A phenylalanine on a strand of the target, a cation transporter from Anaerolineales, lies where a strand, a helix and a loop of a 94-residue minibinder come together. Nothing here has been measured: structures and outcomes alike are computed predictions.

Target sequence: MVDIVLNLESLQKPANATHLAQALKQVSGVTAVHIDPITLQTAVAYDPQKADTFTLVTAAQDNDYRVLTESVTLFVGGMSCASCAFHVETALTDVPGVVAADVDLQTGETAVTITDNEIGLNTLFEAIEEAGYYPSGLVFHQTIIDR

Starting binder: STRRLVMWRRPEGKYLVLVPEDEPPQPPPPGAPPPPLSPEELDLAMDAVENSRRPFPEILDAMERQIRRLLEEGKISEEEARERLERIERMRRR

That phenylalanine is the target's Phe140. The binder's opening stretch pairs backbone to backbone with the target between Ser136 and Asp146, while a binder loop lies near the target's Glu70 and Leu121. Each round makes substitutions in the best binder so far, called the reference, and is judged against it.

## Round 1

What is the likely effect of changing Arg53 to His? Likely no real change in predicted binding. In the binder's loop, arginine forms a salt bridge with the target's Glu70, which histidine only grazes. The charge pair appears to contribute little, and the starting design remains the reference.

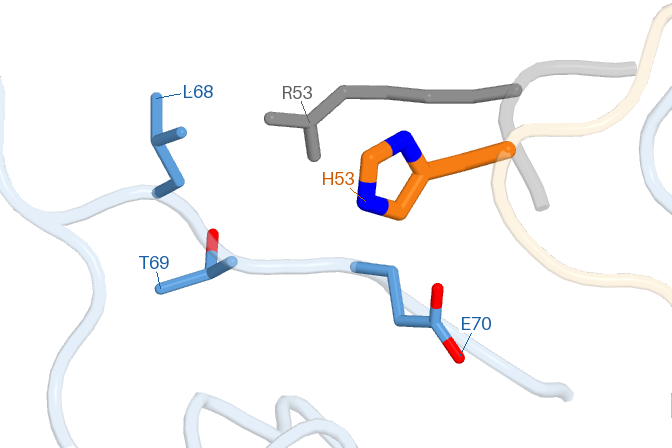
Arg53 to His, with the old side chain gray, the new one orange, and the target's Leu68, Thr69 and Glu70 blue. Throughout, dashed lines are the polar contacts of just the one model drawn; some don't hold up in repeat predictions, and the text doesn't count them.

## Round 2

Which way does affinity move with Lys14 to Tyr? Upward, by prediction. Lysine, on the binder's second strand, has no lasting contact with the target. Tyrosine rests against the target's Phe125 and hydrogen-bonds to its Asn122, and the backbone of binder Arg54 gains a hydrogen bond to target Glu70. A ring probably suits the nonpolar Phe125 better than a flexible, charged chain does. Tyr14 joins the reference.

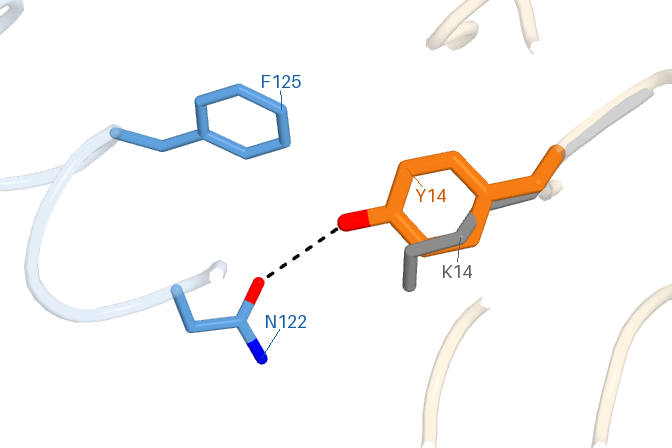
Lys14 to Tyr beside the target's Asn122 and Phe125.

## Round 3

Suppose Arg54 to Ser were present: would the binder be poorer? No, it is predicted to be about as good. Both loop residues touch the target's Asn117 and bond through their backbone to its Glu70. Serine trades a hydrogen bond to the Asn117 backbone for another to Glu70, perhaps an even exchange. The reference keeps arginine.

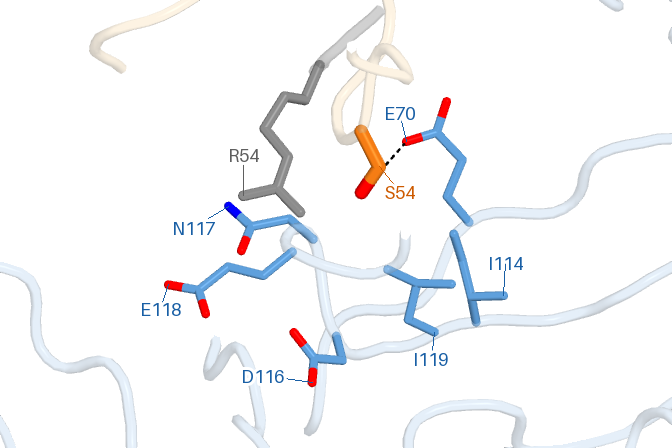
Arg54 to Ser near the target's Glu70, Ile114 and Asn117.

## Round 4

What is Arg54 to Phe likely to do? It brings a predicted gain in binding. Arginine's hydrogen bonds go, but phenylalanine settles against the target's Asn7, Thr69, Glu70, Ile114, Thr115 and Asn117. Elsewhere, binder Arg53 gains a hydrogen bond to the backbone of target Thr69, and binder Arg9 loses one to that of target Pro135. Broad coverage by a flat ring seems worth more here than the polar bonds of arginine or serine. Phe54 is carried forward.

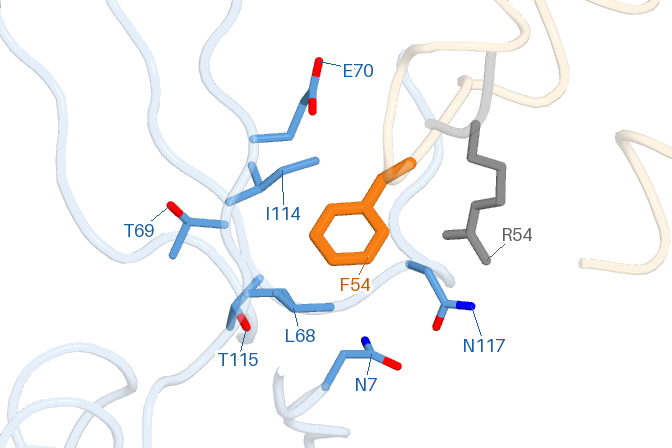
Arg54 to Phe among the target's Asn7, Thr69, Glu70, Ile114, Thr115 and Asn117.

## Round 5

In which direction does Arg65 to Glu move affinity? In neither; the computed affinity stays put. This position on the binder's second helix makes no sustained contact with the target before or after, which may be why reversing its charge is tolerated. The reference is unchanged.

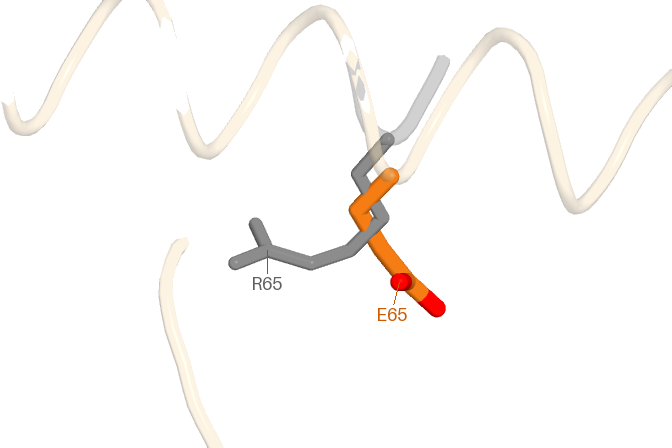
Arg65 to Glu, with no target residue near enough to draw.

## Round 6

Would Leu44 to Arg together with Phe56 to Tyr make a poorer binder? Yes, a poorer one is predicted. On the binder's first helix, Arg44 keeps leucine's contact with target Ile144 and adds Ile145. In the loop, Phe56 occupies a nonpolar pocket formed by the target's Val72, Ile114, Ile119, Gly120, Leu121 and Leu124. Of these, tyrosine retains only Val72 and Leu121, while meeting target Phe140 and hydrogen-bonding to Glu70. Binder Ile59 also trades target Leu138 for Leu121. Poorer filling of the pocket is a plausible cause, though this round cannot separate the substitutions. Neither is kept.

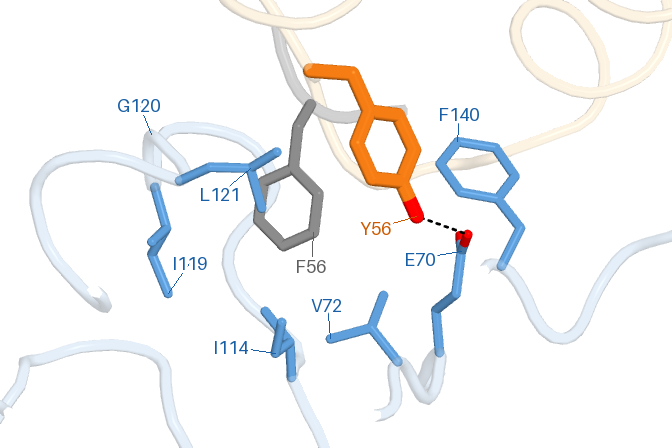
Phe56 to Tyr with the target's Glu70, Val72, Ile114, Leu121 and Phe140.

## Round 7

What is the likely effect of Asn51 to Lys with Ile59 to Val? A gain in modelled binding. On the binder's first helix, lysine lies against target Gln142, which asparagine only brushes. On the second, the smaller valine keeps target Phe140 but lets go of Leu138. The backbone of binder Phe54 gains a hydrogen bond to target Glu70, while binder Phe56 loses target Ile119. Lysine's reach or a resettling of the loop could be responsible, but neither substitution can be credited alone. Both enter the reference.

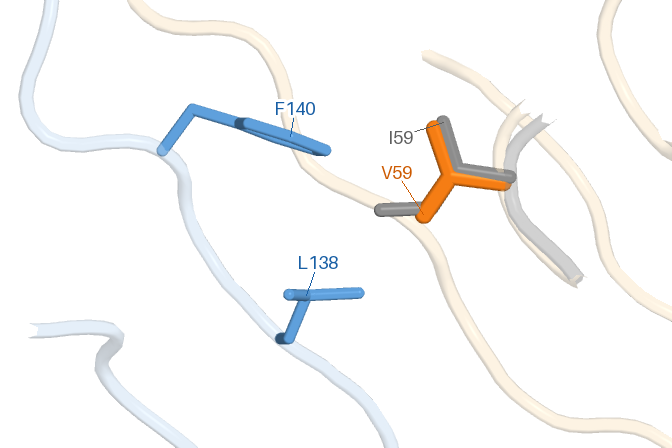
Ile59 to Val beside the target's Leu138 and Phe140.

## Round 8

Where does affinity go with Phe56 to Tyr alone? Downward, in the prediction. Tyrosine again hydrogen-bonds to the target's Glu70 and touches its Leu121 and Phe140, giving up Val72, Ile114, Gly120, Leu124 and Leu138. Nearby, binder Phe54 loses target Asn7 and Leu68. A hydroxyl is costly to bury without a partner, so it probably draws the ring away from the nonpolar pocket. Phe56 stays.

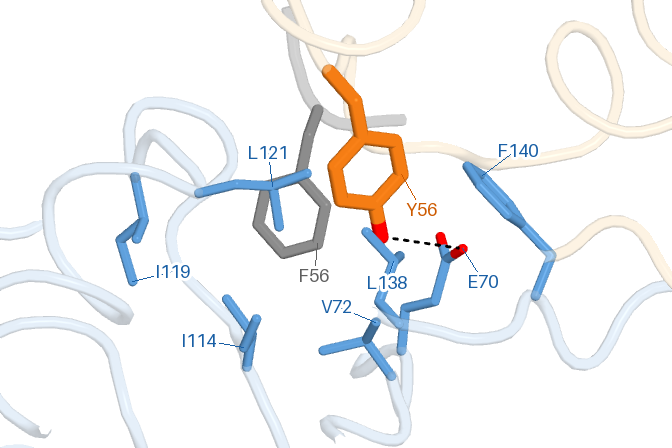
Phe56 to Tyr among the target's Glu70, Val72, Ile114, Leu121, Leu138 and Phe140.

## Round 9

Suppose Arg3 to Leu and Pro55 to Phe were both present: would binding suffer? Yes, it is predicted to be far weaker. On the binder's first strand, Leu3 preserves the backbone pairing with target Ile144 but forfeits the salt bridge to Asp146. In the loop, proline has no persistent target contact, and phenylalanine merely skims target Asn117. Binder Ser1, Glu21 and Ser52 lose hydrogen bonds to target Asp146, Thr143 and Glu70, respectively. Either substitution could be to blame, and both are dropped.

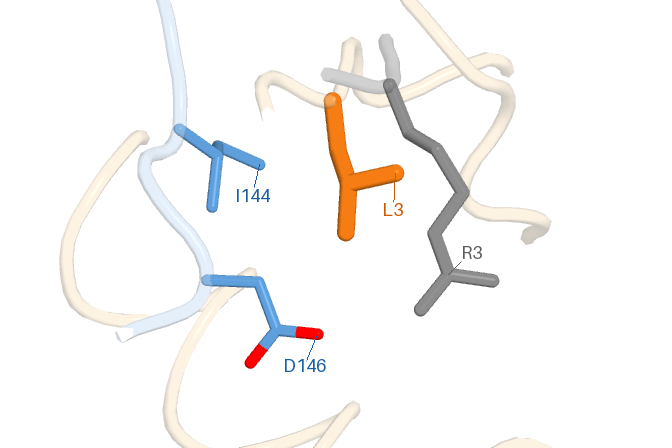
Arg3 to Leu beside the target's Ile144 and Asp146.

## Round 10

What is likely to follow from Phe54 to Gly? A loss in predicted binding. The ring spans a target patch that includes Asn7, Leu68, Thr69, Ile114 and Thr115, whereas glycine hardly reaches even Glu70 and Asn117. Binder Arg53 also loses its hydrogen bond to the backbone of target Thr69. The uncovered surface probably explains the loss, and a floppier loop may add to it. The reference retains Phe54.

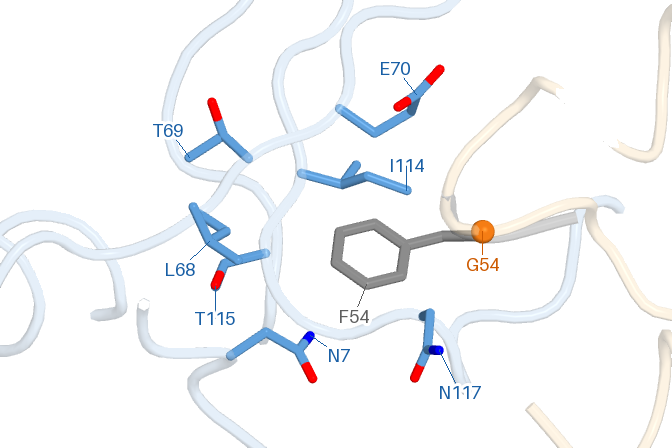
Phe54 to Gly with the target's Asn7, Leu68, Glu70, Ile114 and Asn117.

## Round 11

Which way does Arg3 to Leu, by itself, move affinity? Nowhere; the modelled affinity holds about level. Backbone pairing with target Ile144 survives, and leucine still touches target Asp146. The salt bridge disappears, as do the hydrogen bonds from binder Ser1 and Glu21 that went in round 9, so these look dispensable. Suspicion for that round shifts to position 55. Arg3 remains.

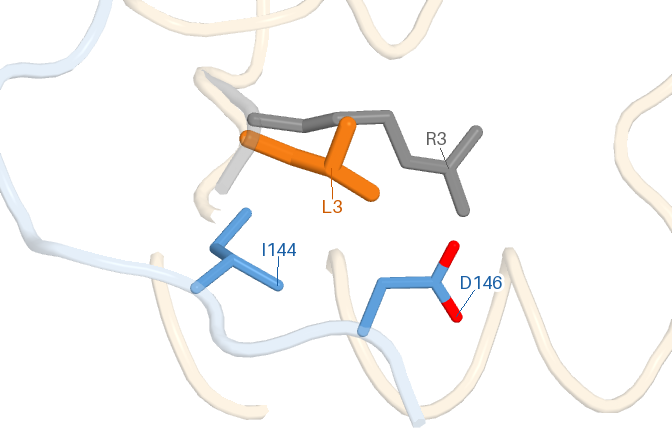
Arg3 to Leu next to the target's Ile144 and Asp146.

## Round 12

Would Pro55 to Phe alone leave a poorer binder? Yes, a far poorer one by prediction, enough to account for round 9. Direct contacts do not explain this: proline has no steady partner on the target, and phenylalanine only grazes its Asn117. Binder Ser52 again loses its hydrogen bond to target Glu70. Proline restricts the backbone, so it may hold the loop in the shape that presents Phe54 and Phe56. The reference keeps it.

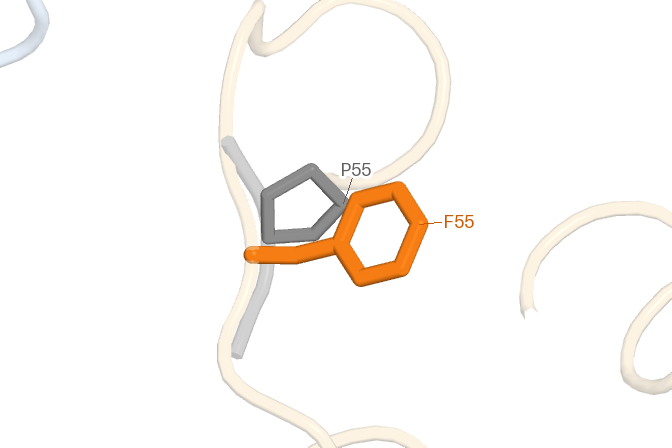
Pro55 to Phe, with no target residue close enough to appear.

## Round 13

What is the likely effect of pairing Arg3 to Leu with Phe56 to Tyr? A loss in computed binding. Leu3 keeps its backbone bond to target Ile144 and loses the salt bridge to Asp146. Tyr56 touches the target's Glu70, Ile114, Leu121 and Phe140 but leaves Val72, Gly120, Leu124 and Leu138. Rounds 8 and 11 point to tyrosine as the cause, and a new hydrogen bond from binder Lys51 to the backbone of target Thr143 does not seem to compensate. The pair is set aside.

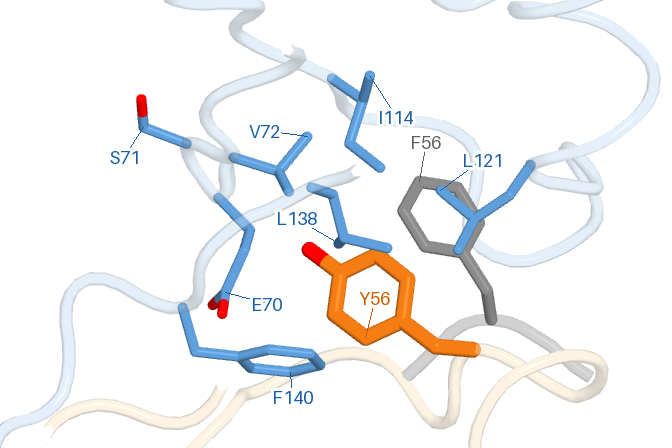
Phe56 to Tyr near the target's Glu70, Val72, Ile114, Leu121, Leu138 and Phe140.

## Round 14

In which direction does affinity shift with Val6 to Ile? It is expected to stay about where it is. Both side chains lean on target Val139 from the binder's first strand, and the extra carbon finds no new partner. Binder Phe56 regains target Ile119 without evident benefit. Val6 stays.

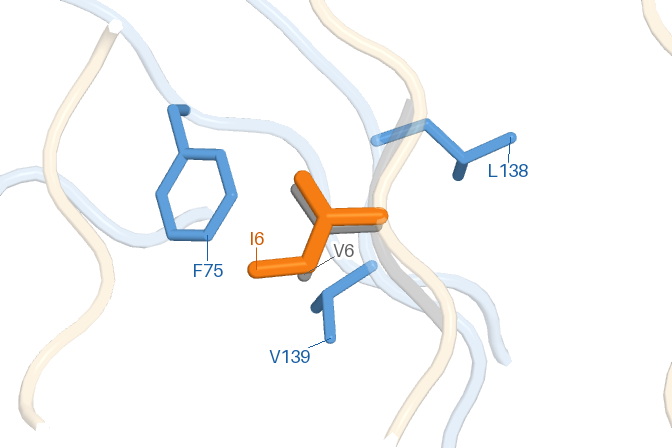
Val6 to Ile with the target's Phe75, Leu138 and Val139.

## Round 15

Suppose Arg53 to His were made in the present reference: would it bind less well? No, about as well, according to the prediction. Histidine keeps the contact with target Leu68 and the backbone hydrogen bond to Glu70, but neither rests against Glu70 nor bonds to the backbone of Thr69. As in round 1, arginine's side chain appears replaceable. The reference stands.

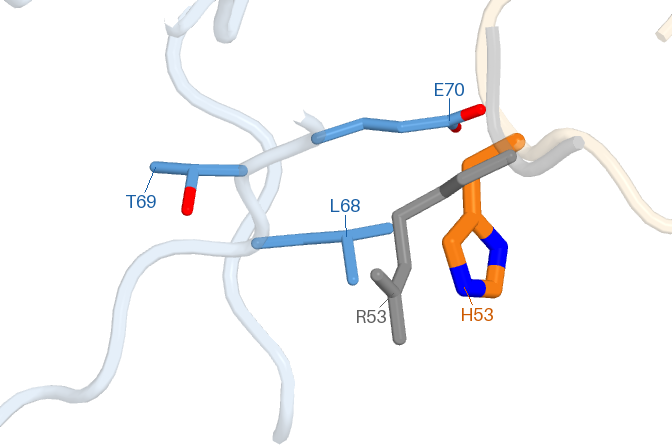
Arg53 to His beside the target's Leu68, Thr69 and Glu70.

## Round 16

What is Tyr14 to Phe likely to do? No real change in binding is predicted. Removing the hydroxyl ends the hydrogen bond to target Asn122, while the ring still lies against target Leu121 and Phe125. This suggests that the gain in round 2 comes mainly from the ring. Tyr14 is retained.

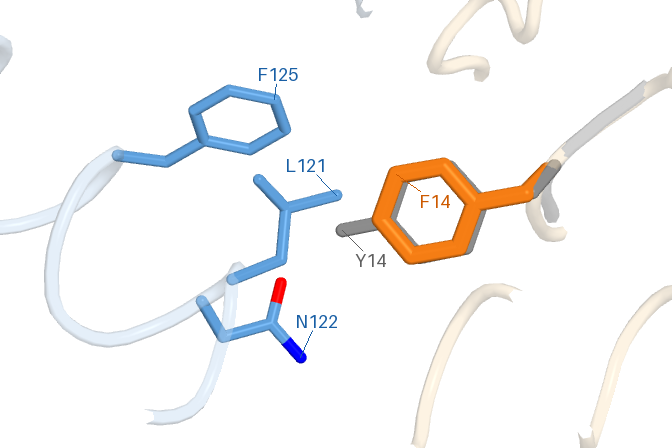
Tyr14 to Phe with the target's Leu121, Asn122 and Phe125.

## Round 17

Which way does affinity move with Ser52 to Glu? Downward, as modelled. In the binder's loop, serine hydrogen-bonds to target Glu70. Glutamate touches the target's Glu70 and Phe140, but replaces that bond with a close approach of negative charges. Binder Phe56 also loses target Leu138. Repulsion is the likely cause, perhaps with crowding, and Ser52 stays.

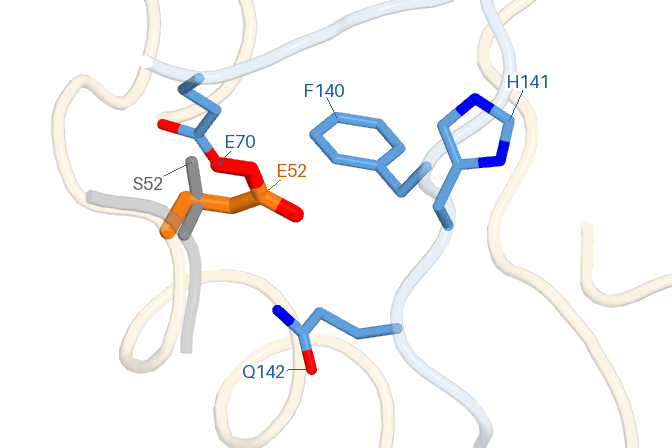
Ser52 to Glu near the target's Glu70, Phe140, His141 and Gln142.

## What the target asks of a binder

The best design overall is the reference from round 7, carrying Lys14 to Tyr, Asn51 to Lys, Arg54 to Phe and Ile59 to Val. It is predicted to bind far better than the start, and its interface is modelled with confidence.

Final binder: STRRLVMWRRPEGYYLVLVPEDEPPQPPPPGAPPPPLSPEELDLAMDAVEKSRFPFPEVLDAMERQIRRLLEEGKISEEEARERLERIERMRRR

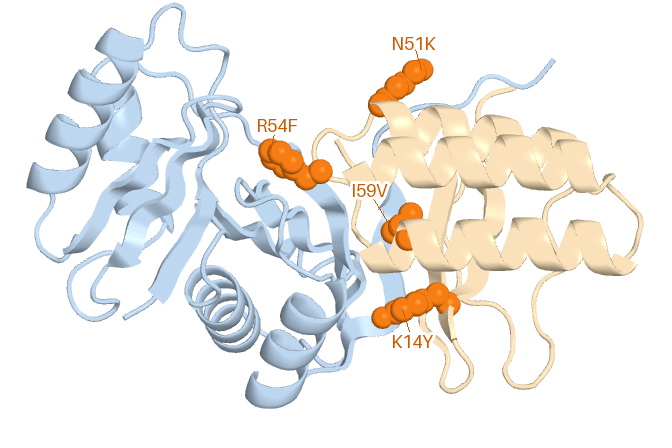
The whole final complex, with the target pale blue, the binder pale orange, and side chains that differ from the start as orange spheres.

The predictions favor a binder that combines strand pairing with well-placed aromatic rings. Binder residues 1, 3, 5, 7 and 9 bond through their backbones to the target between Ser136 and Asp146. Along that stretch, leucine is tolerated at position 3 and isoleucine at 6. The salt bridge from binder Arg9 to target Glu129 and the hydrogen bonds from binder Glu58 to target Leu121 and Asn122 persist, but are untested.

Among binder side chains, the predictions favor phenylalanine at 54 to cover the target's Thr69 and Ile114, phenylalanine at 56 to fill the pocket by its Val72 and Leu121, and tyrosine or phenylalanine at 14 against its Phe125. The loop fares best with proline at 55 and a small hydrogen-bonding serine at 52. Lys51 and Val59 are favored as a pair, while positions 53 and 65 accept the alternatives tried.

The predictions argue against a hydroxyl on the ring at 56, glycine at 54, and a negative charge at 52 beside the target's Glu70. They argue most strongly against replacing binder Pro55 with phenylalanine, even though that proline has no lasting contact with the target.